Reshaping a nanobody against a polyhydroxyalkanoic acid system protein

A surface rich in phenylalanine, methionine and isoleucine offers plenty of grease to bury, but few directional bonds to hold a partner in one orientation. That was the problem posed by this site on the polyhydroxyalkanoic acid system protein (PHA_gran_rgn) from Planctomycetota.

Target sequence: MPKFNVTVPHTLSKEEALERLKRFSDLIGNRYAGQVKDISQSWDGDKLNFGFTTFGFKIGGVVESTDSGVSVAGDLPMMAAPFKGKVESSIQEELAKLLRA

Starting nanobody (VHH): QVQLVESGGGMVQPGGSLRLSCAASGFTLGDYSMAWVRRAPGKGPEWVSTISDTGNEKYYADSVKGRFTISRDNAKNTLYLQMNSLKPEDTALYYCARLVDPGLALFIDPIDYWGQGTQVTVSS

Modelled complex:
């Protein structure tokens, strides 16, 4: 299963970045709640473990907030492999917007 | 007005071969990555294979790798699945699917259109 990994730097405090990530994850979760199966989000300090099921694939990943940036790493289903580069660019764009001072 | 019409299904003995076709209309096939997905009786959908828009990248589920070959003829607006060494567990309704880059929604569902399916039955 192909993997993706995106890191976006920021100049926010770690606490402010984490607060924005928590609000964003709630909004995204509510927005897509009816469109996928088995949505899970579990915060462990500065890490969000997320997951869902689509087309029989269980997809998971980790968002980590650090003092210098935010990282997202996870699995892509093989069905979506041709889109890996576009997925990484989309994540980078959205995180950069979220994390602007 | 997007349509995907699968054909070429049927009954075959174990070890046999079938070639599925998917005729696309209402859009240019060459602009899209495409997939085959199957649904066995009593089961949810199972991804079978994906091909990139140019045909340069092809991906297969482990259960079919080495036995199935995805291909496309963009000039004829048609997607194909060659199925060899068929087994009873390959019995399913086979769908052609158009894939789009949904940005962040890619993690949810990249399929925006499905065909009606063509039945493949491998007798035991």
């Amino acid at each position: 299963m192909p993997k993706f990994n995106v890191t976006v730097p920021h100049t926010l405090s770690k606490e402010e970045a984490l607060e924005r990530l928590k609000r964003f994850s709630d909004l995204i979760g509510n927005r897509y709640a009816g469109q996928v199966k088995d949505i899970s989000q579990s915060w462990d300090g500065d890490k969000l473990n997320f997951g869902f099921t689509t087309f029989g694939f269980k997809i998971g990943g980790v968002v980590e907030s650090t003092d210098s940036g935010v990282s997202v790493a996870g699995d892509l289903p093989m069905m979506a492999a041709p889109f890996k580069g576009k997925v990484e660019s989309s994540i980078q764009e959205e995180l950069a917007k979220l994390l602007r001072a | 007005q997007v349509q995907l019409v699968e054909s070429g299904g049927g009954m075959v003995q174990p070890g046999g071969s079938l070639r599925l076709s998917c005729a696309a209309s209402g859009f240019t096939l060459g602009d899209y990555s495409m997939a085959w997905v199957r649904r066995a009786p009593g089961k949810g959908p199972e991804w079978v294979s994906t091909i990139s828009d140019t045909g340069n990248e092809k991906y297969y589920a482990d259960s079919v790798k080495g036995r199935f070959t995805i291909s496309r003829d963009n000039a004829k607006n048609t997607l194909y699945l060659q199925m060899n060494s068929l087994k009873p567990e390959d019995t399913a309704l086979y769908y052609c699917a158009r894939l789009v880059d949904p940005g962040l929604a890619l993690f949810i569902d990249p399929i925006d259109y499905w065909g009606q399916g063509t039945q493949v039955t491998v007798s035991s």

All structures and binding outcomes here were predicted by computer, and none was measured. Residues are numbered sequentially along each chain, without an antibody scheme, and belong to the binder unless labelled as the target's. Each round began from the current lead, the best design up to that point.

Round 1. Versus the starting design, the G103Y variant was predicted to be the weaker binder. G103 in CDR3 had only grazed target V87 and S90, and with tyrosine there the binder could not be placed reliably. A large ring may have lacked room, or the loop may have needed glycine's backbone freedom.

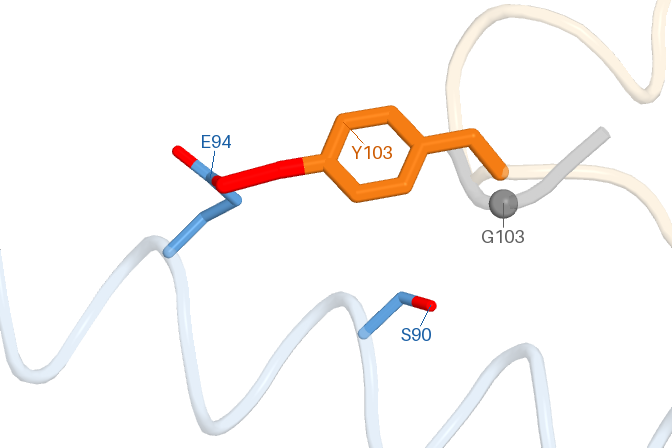
G103Y near target S90 and E94, with the old side chain gray, the new one orange and target residues blue. These views use one predicted model apiece and draw its polar contacts as dashes; the discussion ignores those that don't recur across predictions.

Round 2. With A105G on the binder, predicted affinity roughly matched the current lead. This CDR3 position gave up a faint touch on target Y32. S33 gained packing on target P82 and P102 on target V87, while L106 left target V87 and F107 left target F52, apparently an even trade.

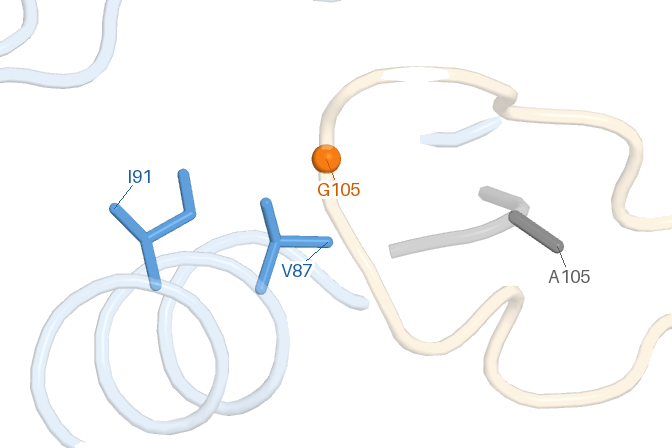
A105G with target V87 and I91, the old binder overlaid on the new pose.

Round 3. I108T, modelled against the target, brought no real change in affinity. I108 in CDR3 had rested against target Y32, Q35 and V36 and made a backbone hydrogen bond to target T54. The smaller, more polar threonine only brushed these residues, but new packing of F107 on target I28 may have compensated.

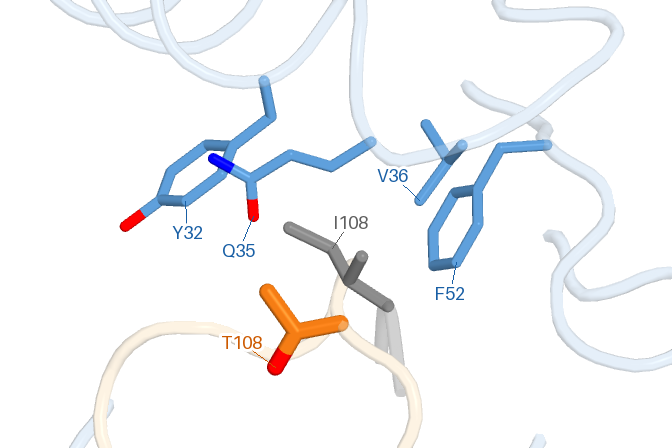
I108T beside target Y32, Q35, V36 and F52.

Round 4. The T50K variant was expected to bind more weakly than the current lead. T50 in CDR2 had hydrogen-bonded to the backbone of target M79 and lain against target M79 and P82. No dependable pose emerged with lysine, whose long, charged side chain probably could not stand in for a short one bearing a hydroxyl.

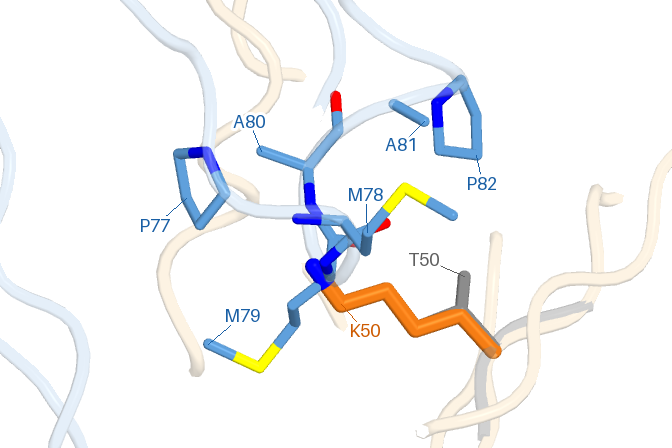
T50K overlaid on the earlier pose, with target P77 through P82.

Round 5. I108G left computed affinity about level with the current lead. Without a side chain, the position kept only a glancing contact with target Q35. P102 picked up target V87, and L104 lost target I91. The isoleucine's packing therefore seemed dispensable in this version of the loop.

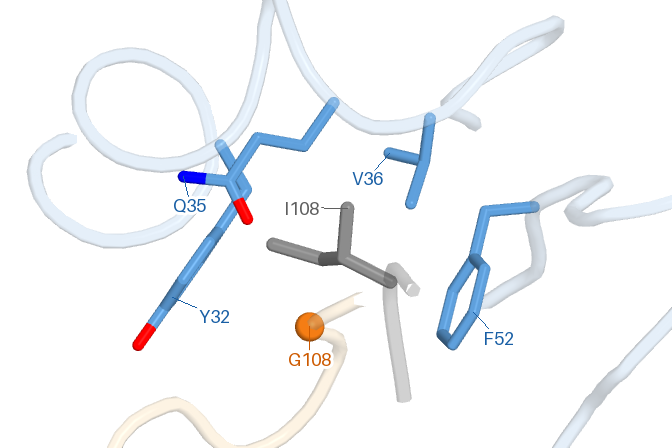
I108G beside target Y32, Q35, V36 and F52.

Round 6. L104M gave essentially no change in predicted affinity. The flexible methionine kept this CDR3 leucine's contacts with target I91 and E94 and also reached target F24. The extra contact brought no evident benefit, and the starting design remained the current lead.

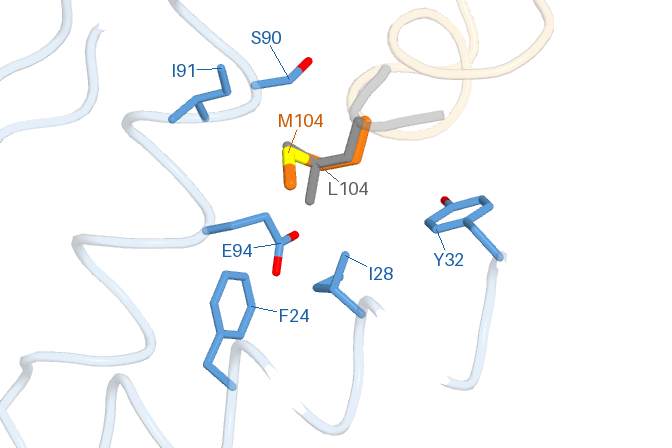
L104M among target residues including F24, I91 and E94.

Round 7. Against the current lead, F107W/P110L was modelled as an about equally good binder. In CDR3, F107 had sat against target F4, F52, V87 and I91, and tryptophan exchanged the last of these for target I59, L76 and P77. Leucine kept proline's contact with target M79 and added target A80 and F83. However, L99, L104 and L106 lost target M79, I91 and V87 respectively, suggesting that the added bulk came at its neighbours' expense.

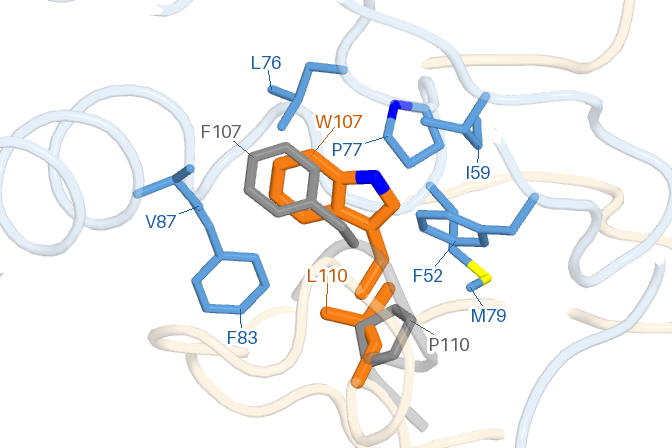
F107W/P110L with target F52, I59, L76, P77, M79, F83 and V87.

Round 8. With G103S/I111F, predicted affinity decreased relative to the current lead. G103 had skimmed target V87 and S90, and I111, also in CDR3, had leaned on target F55 and M79. The variant's placement was uncertain. Both swaps added bulk, and neither could be blamed separately.

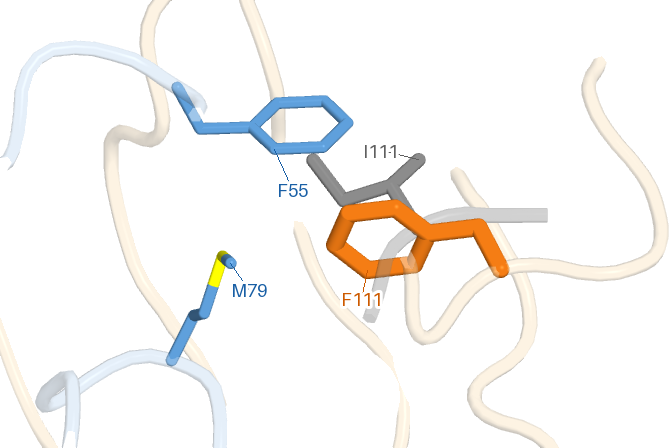
I111F beside target F55 and M79.

Round 9. F107I produced a gain in computed affinity and became the current lead. Isoleucine kept target F4 and V87 but traded target F52 and I91 for target L76 and P77. Elsewhere, T50 gained target F83, P102 target K86 and I108 target F52, while L99 and D101 lost target F83 and D101 also lost target K86. A compact, branched side chain may have let the loop settle into this oily patch better than an aromatic ring did.

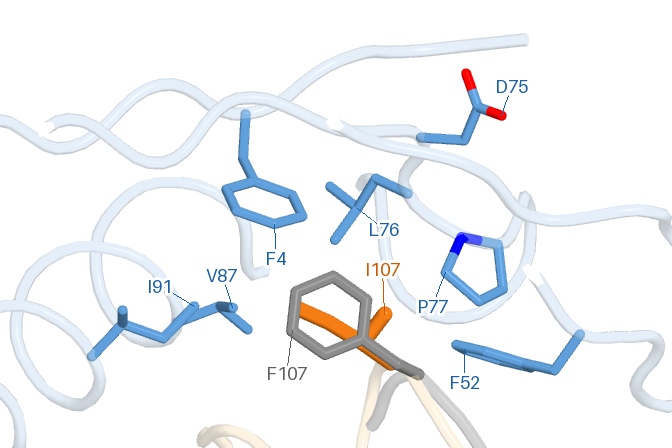
F107I among target residues including F4, F52, L76, P77 and V87.

Round 10. Versus the current lead, the P110I variant was predicted to be a far weaker binder. P110 had nestled against target F55 and M79, and its replacement left no trustworthy pose. Proline restrains the backbone, so this particular loop may have been unable to accommodate a branched residue in its place.

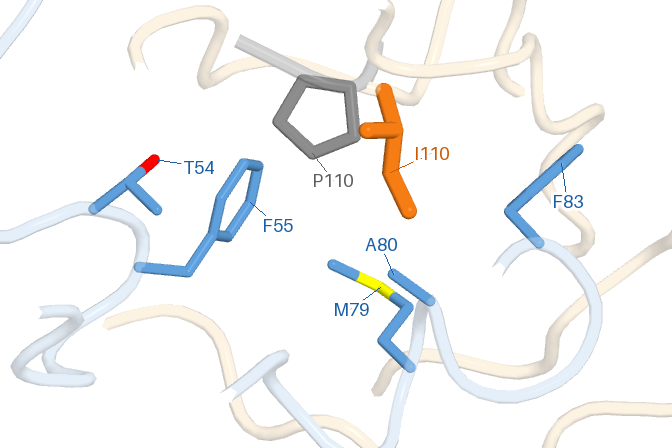
P110I with target T54, F55, M79, A80 and F83.

Round 11. With L29F/P110I, modelled affinity fell far below the current lead. L29 in CDR1 had made no lasting contact with the target, and the variant could not be positioned with confidence. The phenylalanine evidently did not rescue P110I.

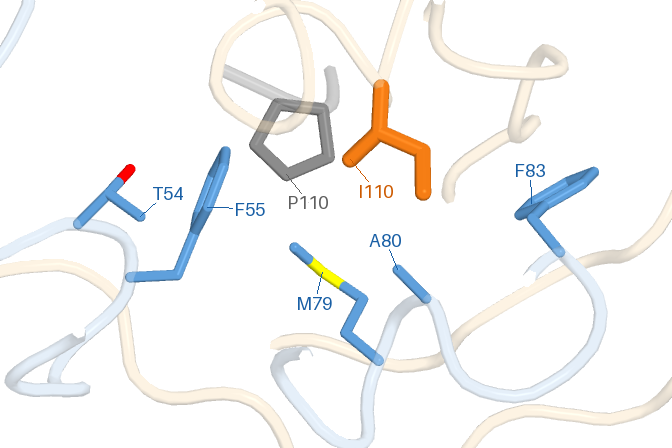
The P110I swap of this pair, with target T54, F55, M79, A80 and F83.

Round 12. A105G/I108T brought a large loss in predicted affinity. A105 had grazed target Y32, while I108 had packed against target Y32 and F52, with a backbone hydrogen bond to target T54. No clear pose remained. Each swap had been neutral in the starting design, so the cause could have been their combination or the presence of I107.

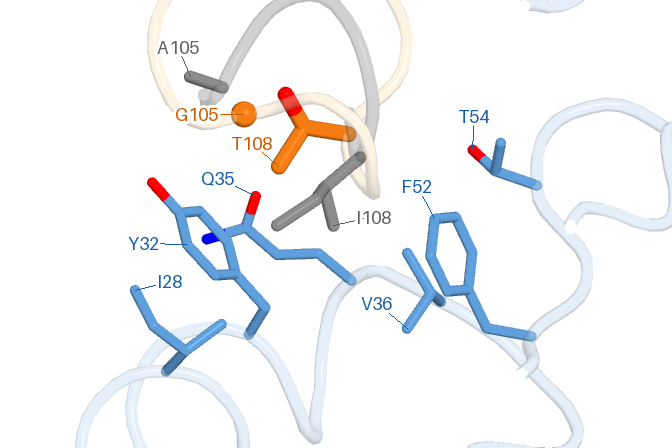
A105G/I108T with target I28, Y32, Q35, V36, F52 and T54.

Round 13. The S33P variant was expected to be a weaker binder than the current lead. In CDR1, proline kept serine's contact with target F83 and added target P82. Framework V37 and W47 gained packing and a backbone hydrogen bond, respectively, with target F55, and Y59 gained target M78. Yet T50 and P102 lost target F83, and P102 lost target K86, which may have outweighed the gains.

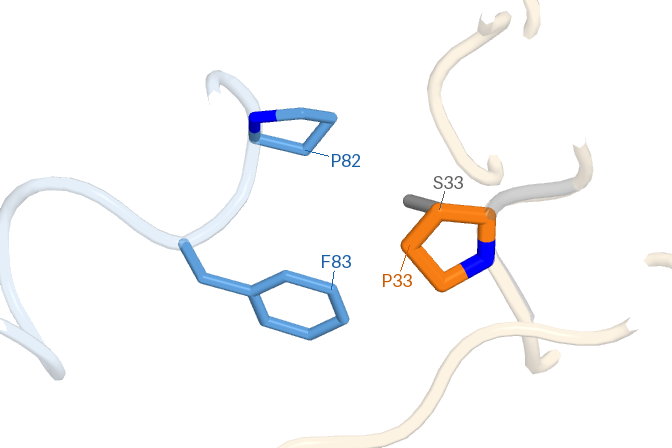
S33P with target P82 and F83, the old binder overlaid on the new pose.

Round 14. With A105G/P110I, predicted affinity increased, and both swaps joined F107I in the current lead. G105 still only brushed target Y32, while I110 kept target M79 and exchanged target F55 for target A80 and F83. The pose shifted: S33 gained target P82, Y59 gained target M78, and W47 formed a backbone hydrogen bond with target F55. T50, P102 and L106 lost target F83, K86 and A80 respectively. Since P110I alone had fared far worse on the same parent, glycine probably supplied the flexibility needed to seat the isoleucine.

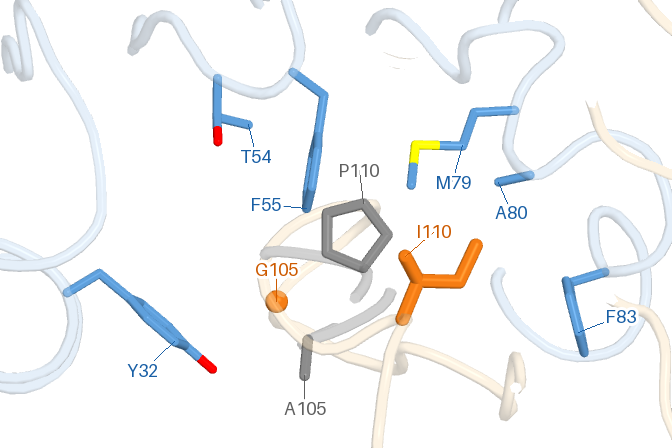
A105G/P110I with target Y32, T54, F55, M79, A80 and F83.

Round 15. G103I, modelled against the target, gave a large loss in affinity. Glycine had lightly touched target V87 and S90, and the variant found no convincing placement. As with tyrosine, crowding or backbone strain was a plausible cause.

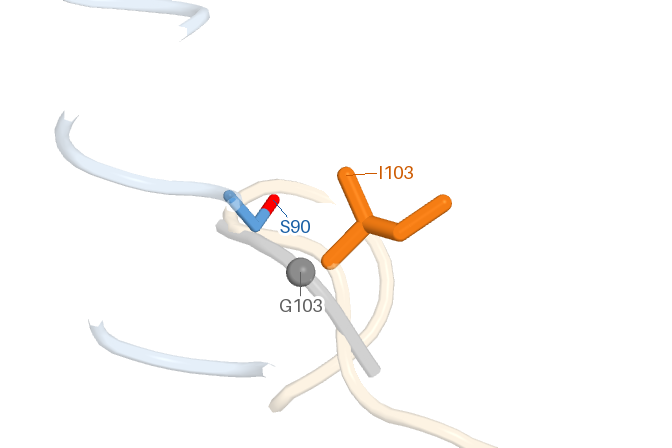
G103I near target S90.

Round 16. Compared with the current lead, Y59E was predicted to bind far more weakly. Y59 in CDR2 had covered target M78, A81 and P82, and the glutamate variant had no reliable pose. Putting a charge in place of a broad ring probably suited this nonpolar loop poorly.

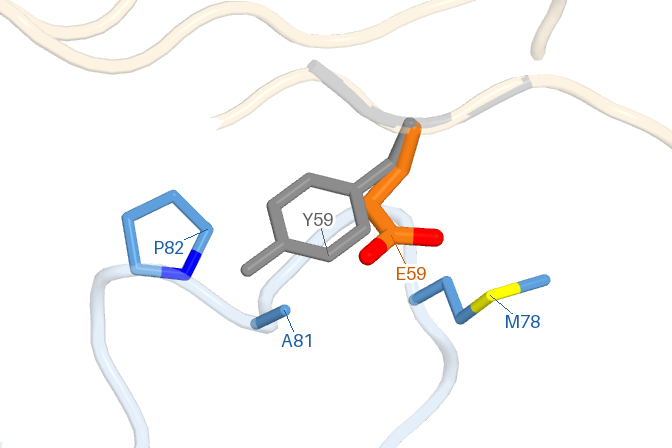
Y59E overlaid on the earlier pose, with target M78, A81 and P82.

Round 17. With T50I, computed affinity dropped far below the current lead. Threonine had packed against target M79 and P82 and hydrogen-bonded to the former's backbone, whereas the variant's binding mode was unresolved. Isoleucine is similarly branched but larger and has no hydroxyl, suggesting, as lysine did, that small size or that bond mattered.

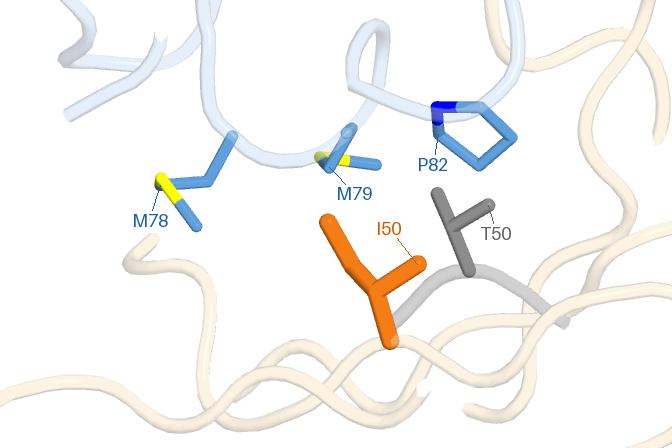
T50I beside target M78, M79 and P82.

Round 18. S33P yielded a gain in predicted affinity over the current lead and was kept. Proline lay against target P82 and F83, as serine already had, and D101 gained target F83. Unlike in round 13, no contacts were lost, so proline may have stiffened an arrangement that the binder had already adopted.

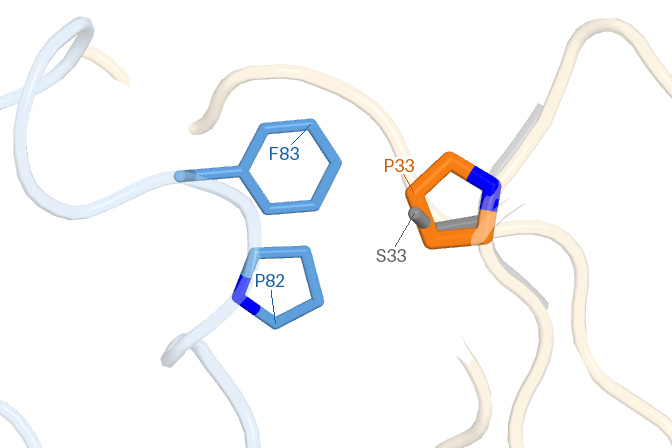
S33P beside target P82 and F83.

The best design carried S33P/A105G/F107I/P110I. It was predicted to bind far better than the start, with a confidently modelled interface.

Final sequence: QVQLVESGGGMVQPGGSLRLSCAASGFTLGDYPMAWVRRAPGKGPEWVSTISDTGNEKYYADSVKGRFTISRDNAKNTLYLQMNSLKPEDTALYYCARLVDPGLGLIIDIIDYWGQGTQVTVSS

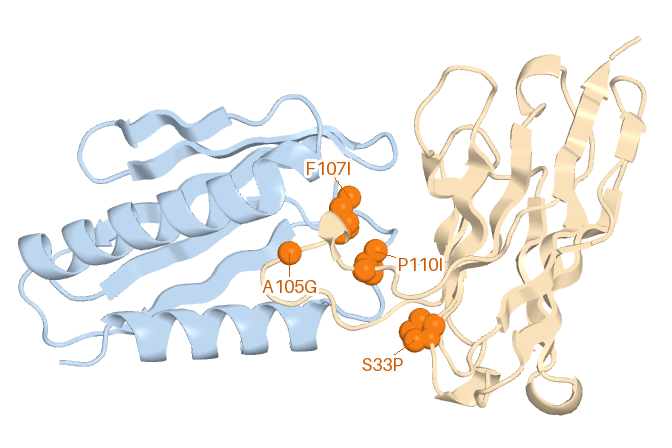
The final complex, with the target pale blue, the binder pale orange and side chains that differ from the start as orange spheres.

The predictions favored a broad nonpolar face. Framework V37, P45, W47 and W114 gathered at target F55, while P33, T50, Y59, I110 and I111 covered the target loop from M78 to F83. In CDR3, L104 met target F24, I91 and E94, L106 met target F4 and F52, and I108 and D109 met target Y32. I107 ended up against target T54, F55, F57, I59 and P77.

They also favored a small hydroxyl-bearing side chain at binder position 50, tyrosine at 59, glycine at 103 and a branched aliphatic residue at 107, with leucine or methionine serving at 104. Isoleucine at 110 helped only alongside glycine at 105, and proline at 33 only once that pair was present. The changes to avoid were bulk at 103, charge at 50 or 59, a purely oily residue at 50, and G105 together with T108 in a loop carrying I107.